Design review of a nanobody against a Pontibacter DKNYY family protein

Target sequence, possibly one domain of the full protein: MKCNSRLSLSLLLLLQCVLFSCQREEDLSPKEELIPLQVGNQWTYQVINYMHSGEALDTSLYRRAVLRDTIIYNSRWYILNDGYIVQNSNEGYVYYNRGGQVALILYQNADYGSIGYTYQYPGYLLYVLTTRINTLAPIENAYYSFMGYTFEIENQYTTPNSPTVSSFQKDYVSPDVGLVRSDLFYGDTGRLMRRYELVNYRLN

Starting nanobody sequence: QVQLQESGGGLVQPGGSLRLSCAASGSGLYFPVMGWYRQPPGKQREWVATIFDNGGTNYADSVKGRFAISRDNAKNTVYLQMNDLKPEDTAVYYCNAHNLILESWGQGTQVTVSS

Here is the predicted structure of the unmutated complex.
């Protein structure tokens, strides 16, 4: 293994050729790391729950951390303290599916429109639709301002005895820090149900 | 770290009622799907009921009309109201919660229906 193209400055002009040549080699990095993944990275979020009326109900803290990495099918993945196994791939930020179903690209690295995923569970079908809403733009919360992207995640639940129901989530993500804000909405009214606000972080 | 904690189990006479609850303690994770399973003595774990964050529900045939599942979305808490209990409802009841691709289980609470 070696990539002769790593020694040539002209590889920037032939990016497509460099990518094809280097994609056969194990040192390729994702084109953009949407979430900084290094063991020890930590984020603290304020979680705000809202009543259906729109009044804030309560707040709490949620800490996310990268605990360790692992190798699954010759690819490096990261294990988070909340149980997710994740990576930055060429296609985007990916959740590993432990149940043998297709892994979920939660945040897309490019403008491929909406991507849908179907998961079969006992008693229901879950359809997940992920969409990159914008290109690089200012994103902010109450504490920070970053350049980043906005993603929408729709979950549809179908049972044999009920109409399909949906819930919606909007995530504001900066490659400089990771998830800055996440808004979850009631599926029936579209009102804000829960907000995650980044209030502190430590990146290695 | 997500932990599910069941409560409300116990001993009850046939025809009686119990209300189980289960909360995702210490977690900021949200679970759009929550439900209950049970394991009768000497049998495999079986599905009981499921509730979605938008209010949709589904029940196993053996409990329809007697059990009612409900939830408090803001508290990540699911409840199971069990009415008209029968000896065959005797089991360890397990709470289950699911988001995207993560699944969590509680440790179980014993329900015993006996004369």
């Amino acid at each position: 293994m070696k990539c002769n193209s790593r020694l040539s400055l002209s590889l920037l002009l032939l990016l497509q050729c460099v990518l094809f040549s280097c994609q056969r080699e194990e040192d390729l990095s994702p084109k953009e790391e949407l979430i900084p993944l290094q063991v020890g990275n930590q984020w603290t979020y304020q979680v705000i729950n809202y009543m259906h009326s729109g009044e804030a109900l309560d707040t709490s803290l949620y800490r996310r951390a990268v605990l360790r990495d692992t190798i699954i099918y010759n690819s490096r993945w990261y294990i988070l303290n909340d149980g997710y196994i994740v990576q930055n791939s060429n296609e985007g930020y990916v959740y590993y599916n432990r149940g043998g179903q297709v892994a979920l690209i939660l945040y897309q690295n490019a403008d491929y429109g909406s991507i849908g995923y179907t998961y079969q569970y006992p008693g229901y079908l879950l359809y997940v639709l992920t969409t990159r809403i914008n290109t690089l733009a200012p994103i902010e919360n109450a504490y920070y301002s970053f350049m980043g992207y906005t993603f929408e995640i729709e979950n549809q639940y179908t049972t044999p005895n009920s109409p399909t129901v949906s819930s919606f989530q909007k995530d504001y993500v900066s490659p400089d820090v990771g998830l800055v804000r996440s808004d979850l909405f009631y599926g029936d009214t579209g009102r804000l149900m829960r907000r995650y606000e980044l209030v502190n972080y430590r990146l290695n | 770290q997500v932990q599910l904690q069941e409560s409300g189990g116990g001993l009850v006479q046939p025809g009686g009622s119990l209300r189980l609850s289960c909360a995702a303690s210490g977690s900021g994770l949200y679970f759009p799907v929550m439900g209950w399973y049970r394991q009768p003595p000497g049998k495999q774990r079986e599905w009981v009921a499921t509730i979605f964050d938008n209010g949709g529900t589904n029940y196993a045939d053996s409990v329809k009309g007697r059990f009612a599942i409900s939830r408090d979305n803001a508290k990540n808490t699911v409840y199971l109201q069990m009415n008209d209990l029968k000896p065959e409802d005797t089991a360890v009841y397990y709470c289950n919660a699911h988001n995207l691709i993560l699944e969590s289980w509680g440790q179980g609470t014993q329900v015993t229906v006996s004369s």

The site consists mostly of target strands and their adjoining loops, and it is rich in tyrosine. In the starting model, the binder's CDR1 stretches from target Asp82 and Tyr84 to Leu184, Met193 and Tyr196, with binder Val33 resting on target Tyr124 and Tyr157. CDR2 covers the same tyrosine pair along with target Thr159 and Val165, while CDR3 lies against target Tyr84, Tyr95, Leu104 and Tyr121. Numbering is sequential along each chain and follows no antibody scheme.

All structures here are predicted, and every verdict on binding is computed from their interfaces, not measured. Each design is built on and compared with the template, meaning the best design so far. Substitutions always refer to the binder.

L100I, in CDR3, leaves predicted binding about the same. Isoleucine touches target Leu104 and Val128 just as leucine does, so this hydrophobic patch seems to accept either shape. Elsewhere, binder His98 loses its hydrogen bond to target Tyr121 without evident cost. The starting sequence remains the template.

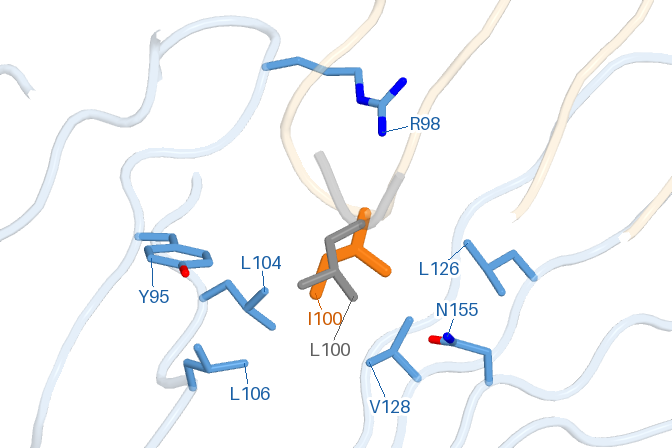
L100I near target Leu104 and Val128, with the old side chain in gray, the new one in orange and target residues in blue. Throughout, dashed lines are the polar contacts of just the one model drawn; the text counts only contacts that most of the models share.

F52R, in CDR2, also ranks level with the template and is not kept. Phenylalanine lies against target Tyr124, Tyr157 and Thr159, and arginine retains the tyrosines while giving up the threonine. Its long chain and flat guanidinium group can both rest on aromatic rings, which may explain the tolerance.

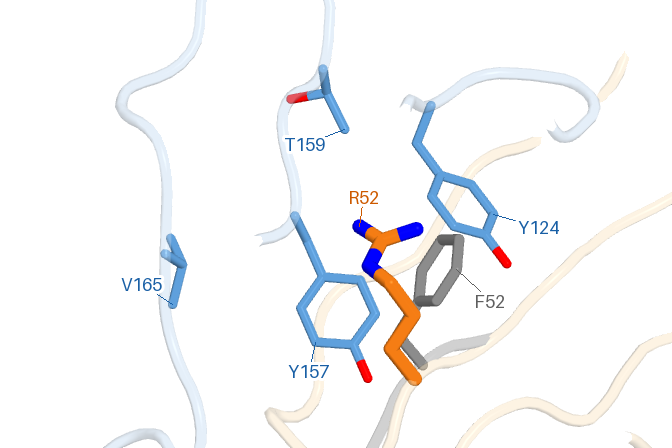
F52R with target Tyr124, Tyr157, Thr159 and Val165.

The calculation is indifferent to L29M in CDR1. Leucine contacts target Asp82 and Tyr84, whereas the flexible methionine keeps Asp82 and trades Tyr84 for Tyr62. The backbones of binder Gly28 and Tyr30 gain hydrogen bonds to target Arg194 and Tyr196, respectively, but these bring no net advantage, and Leu29 stays.

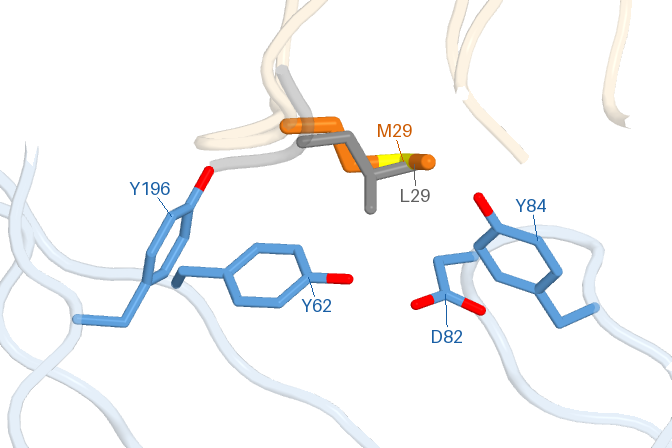
L29M among target Tyr62, Asp82, Tyr84 and Tyr196.

I101A, in CDR3, is predicted to boost binding. Isoleucine touches target Tyr84, Tyr95 and Asn97, and alanine still reaches both tyrosines with only a methyl group. Binder Tyr37, in the framework, also comes into contact with target Pro122. The contacts alone do not explain the gain, though a smaller side chain may let the loop settle more comfortably. This design becomes the template.

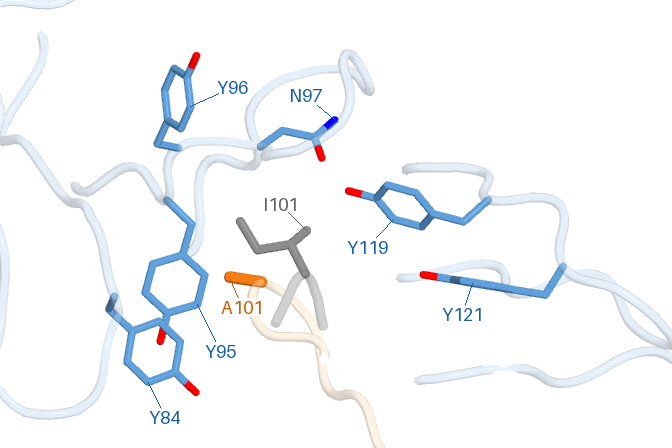
I101A beside target Tyr84, Tyr95 and Asn97.

Repeating L100I alongside Ala101 makes no appreciable difference to the ranking. Isoleucine keeps leucine's contacts with target Leu104 and Val128, adds Tyr95, and forms a backbone hydrogen bond to target Asn97. A longer set of contacts does not by itself mean a better predicted interface, and the template is unchanged.

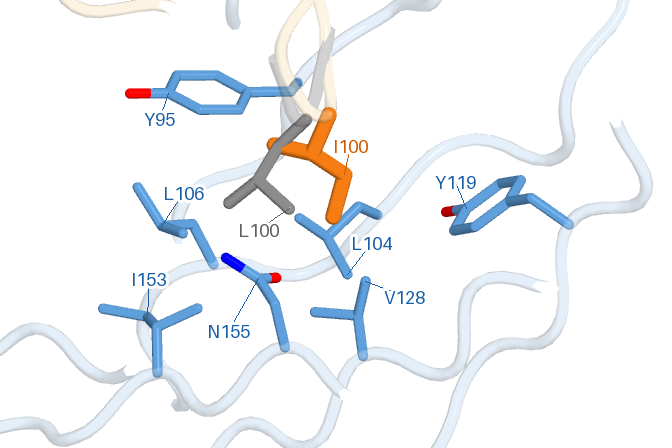
L100I with target Tyr95, Leu104, Leu106 and Val128.

N99W, in CDR3, is predicted neither to stabilize nor to destabilize the complex. Asparagine's hydrogen bond to target Tyr84 gives way to an indole ring lying against target Tyr84, Tyr95 and Leu106, and binder Val2 picks up contacts with target Asp82. However, binder Ala101 loses both of its tyrosine partners. The large ring appears to take over surface that its neighbor already covered, and Asn99 is retained.

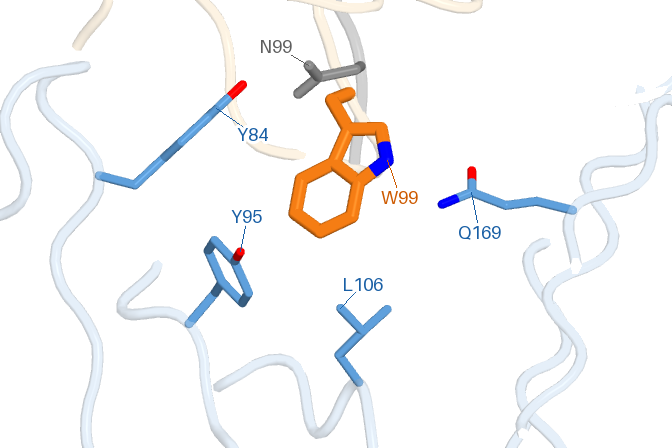
N99W against target Tyr84, Tyr95 and Leu106.

V33L, at the end of CDR1, is predicted to diminish binding. Both side chains touch target Tyr124 and Tyr157, so the difference shows in the neighbors. Binder Thr50 and Phe52 lose contact with target Tyr124, and binder Ala101 with target Tyr84, despite a few new contacts elsewhere. The longer leucine probably props the surfaces apart where valine fits snugly. Val33 stays.

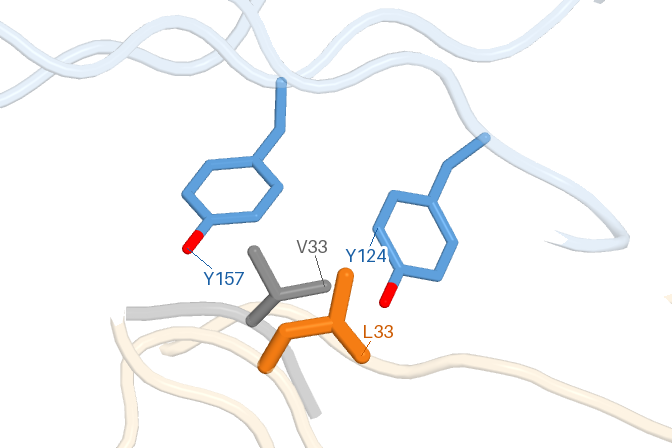
V33L next to target Tyr124 and Tyr157.

With L102I, in CDR3, the ranking holds steady. Either isomer rests on target Gly83 and Tyr84, suggesting that this spot is insensitive to where the side chain branches. The substitution is not carried forward.

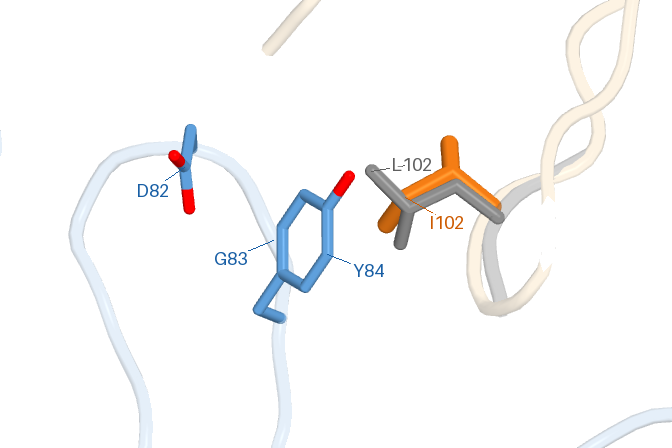
L102I beside target Asp82, Gly83 and Tyr84.

G28R+Y30F+P32D, all in CDR1, ranks far worse than the template. The backbone hydrogen bond from Gly28 to target Tyr196 disappears, and arginine only grazes target Ser60, Leu61 and Tyr62. Phe30 keeps target Arg194 but loses Tyr30's contacts with Leu184 and Met193. Asp32, like the proline before it, just brushes target Tyr157. CDR2 is disturbed too, with binder Asn58 losing its hydrogen bond to the backbone of target Gly123.

Replacing both a glycine and a proline may reshape the loop, and the two new charges find no clear partners. The blame cannot be assigned to any single substitution, and all three are discarded.

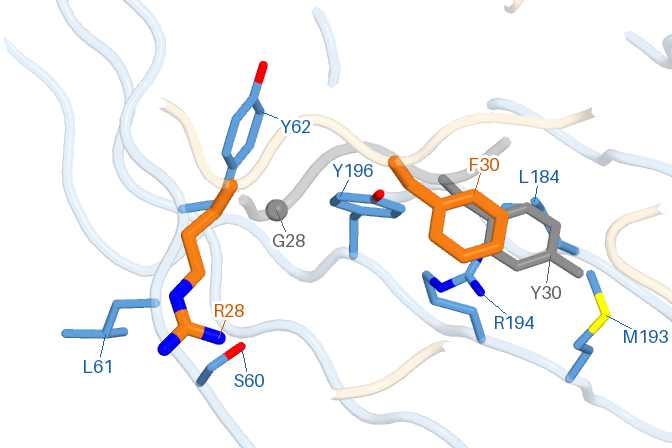
G28R and Y30F with target Ser60, Leu61, Tyr62, Leu184, Met193, Arg194 and Tyr196.

F52W is predicted to bind about as tightly as the template. Tryptophan covers the same target residues as phenylalanine, namely Tyr124, Tyr157 and Thr159, while binder Asn58 slips off Thr159. Taken with the arginine result, this suggests that the position accepts various large, flat-ended side chains and gains nothing from a bigger ring. Phe52 remains.

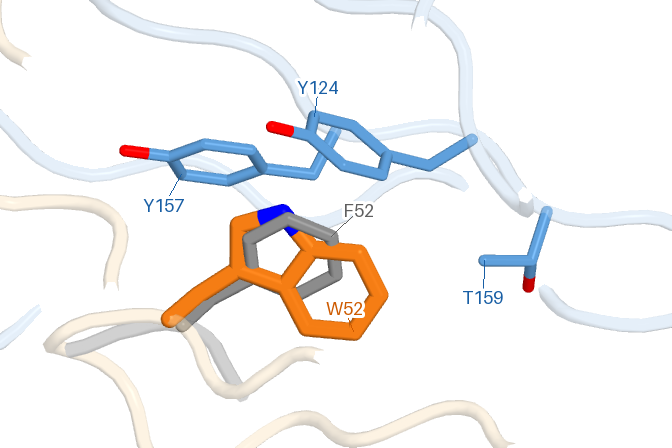
F52W over target Tyr124, Tyr157 and Thr159.

Y30K, in CDR1, is disfavored by the calculation. Tyrosine spreads across target Leu184, Met193 and Arg194. Lysine keeps only Leu184 of these, reaches target Gln169 and Tyr196, and forms a hydrogen bond to Ser182. A thin, charged chain is probably a poorer cover than a ring for this partly hydrophobic surface, even with the added polar contact. The template keeps Tyr30.

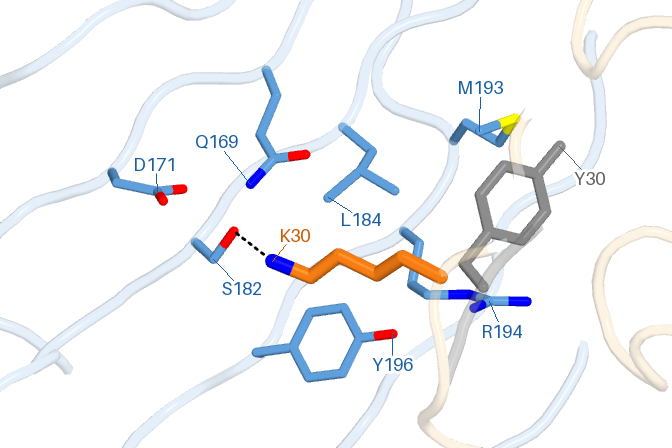
Y30K among target Gln169, Ser182, Leu184, Met193, Arg194 and Tyr196.

L102F has no clear effect on predicted binding and is set aside. The ring contacts target Gly83 and Tyr84, as leucine and isoleucine do, and small gains elsewhere, such as binder Asn99 settling against target Tyr84, do not move the ranking. This position seems content with a range of hydrophobic side chains.

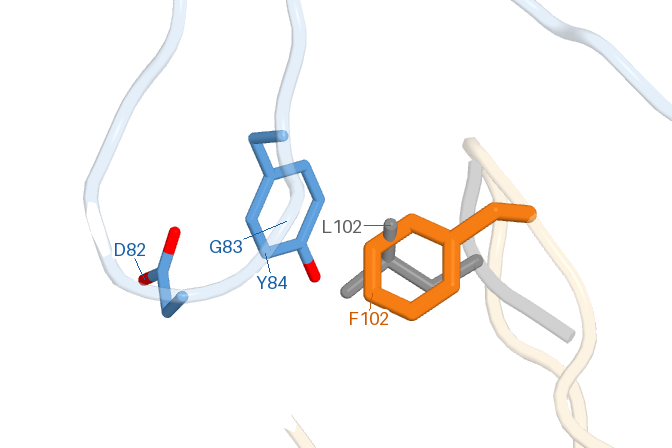
L102F near target Asp82, Gly83 and Tyr84.

P32Y, in CDR1, is predicted to stabilize the complex. Where proline makes only a glancing contact with target Tyr157, tyrosine reaches target Tyr84 and forms a hydrogen bond. The loop's other contacts change as well. Binder Leu29 leaves target Asp82 for Arg64 and Leu179, and binder Tyr30 comes away from target Leu184 and Met193. The benefit could stem from the new bond, from releasing proline's constraint on the backbone, or from both. The template now carries I101A+P32Y.

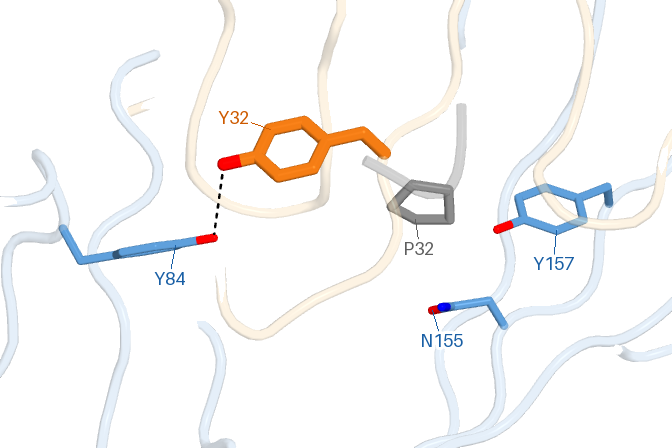
P32Y with target Tyr84, Asn155 and Tyr157.

G56N+N58T+L100I, spanning CDR2 and CDR3, ranks better and becomes the template. Gly56 has no consistent partner, whereas asparagine reaches target Val165. Thr58 preserves Asn58's hydrogen bond to the backbone of target Gly123 and its contact with Thr159, and also nestles against Gly123. Ile100 keeps target Leu104, exchanges Val128 for Tyr95 and Tyr119, and forms a backbone hydrogen bond to target Asn97. Binder Phe31 gains contact with target Gln169, while hydrogen bonds from binder Tyr32 to target Tyr84 and from binder Asp53 to target Ser167 are lost.

L100I is neutral alone on earlier templates, which makes the CDR2 pair a plausible source of the gain, but no design separates the three in this background. The improvement also comes despite the loss of the Tyr32 bond, so that bond does not look essential.

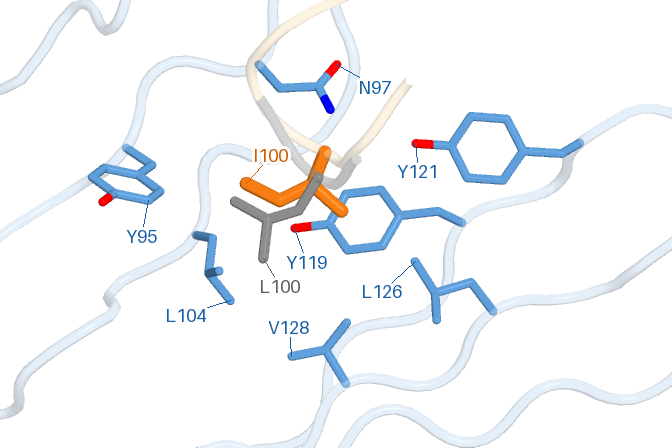
L100I with target Tyr95, Asn97, Leu104, Tyr119 and Val128.

H98V, in CDR3, is predicted to bind more weakly. Histidine lies against target Tyr121 and Tyr124 and forms a hydrogen bond to the latter, while valine touches only Tyr121. Hydrogen bonds from binder Thr58, Asn99 and Ile100 to target Gly123, Tyr121 and Asn97, respectively, also vanish, and new ones from binder Leu29, Tyr32 and Asp53 do not compensate. A ring that can both pack and hydrogen-bond seems to steady this part of the interface. His98 is kept.

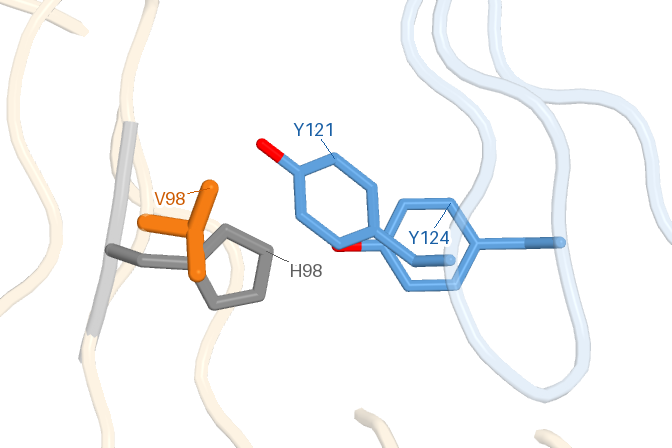
H98V beside target Tyr121 and Tyr124.

L29V is predicted to destabilize the complex. In this template, leucine sits among target Tyr62, Arg64, Leu179 and Tyr196, with a backbone hydrogen bond to Gln169. Valine contacts only target Asp82, and the binder's pose shifts. Binder Phe31 loses target Ser167, Phe168 and Gln169, while binder Tyr30 returns to target Leu184 and Met193. Since methionine is tolerated on the starting template, valine may be too short, or branch too near the backbone, to hold the loop in place. Leu29 stays.

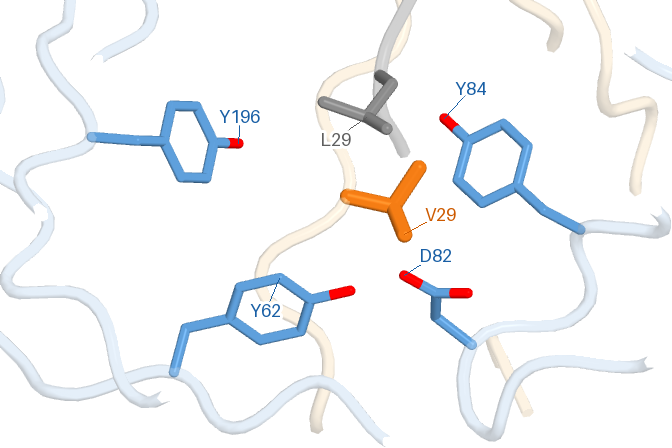
L29V with target Tyr62, Asp82, Tyr84 and Tyr196, the old binder overlaid on the new pose.

The best design overall carries P32Y+G56N+N58T+L100I+I101A. It ranks far better than the starting nanobody, and its interface is predicted with confidence.

Final sequence: QVQLQESGGGLVQPGGSLRLSCAASGSGLYFYVMGWYRQPPGKQREWVATIFDNGNTTYADSVKGRFAISRDNAKNTVYLQMNDLKPEDTAVYYCNAHNIALESWGQGTQVTVSS

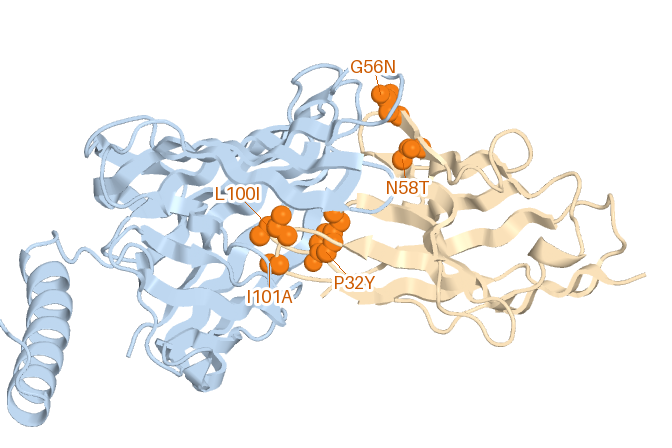
The whole final complex, with the target in pale blue, the binder in pale orange and side chains that differ from the start as orange spheres.

Against this target, the predictions favor a long hydrophobic side chain at binder position 29, directed toward target Tyr62, Leu179 and Tyr196. They prefer tyrosine to lysine at 30 and to proline at 32. In the final model, binder Tyr30 meets target Tyr84, Leu106 and Gln169, and binder Phe31, never varied here, covers target Ser167 through Gln169, Leu184 and Met193. Around target Tyr124 and Tyr157, the favored arrangement is a compact valine at binder position 33, a large side chain at 52 and histidine at 98, which bridges target Tyr121 and Tyr124. Binder Asn56, Thr58 and Ile100 are favored as a set, and a small alanine is preferred at 101 against target Tyr84 and Tyr95.

Extra bulk at binder positions 52, 99 and 102 is tolerated but brings no predicted gain. The calculations argue against shortening Leu29 to valine, lengthening Val33 to leucine, putting lysine at 30, giving up the polar ring at 98, and introducing G28R+Y30F+P32D together.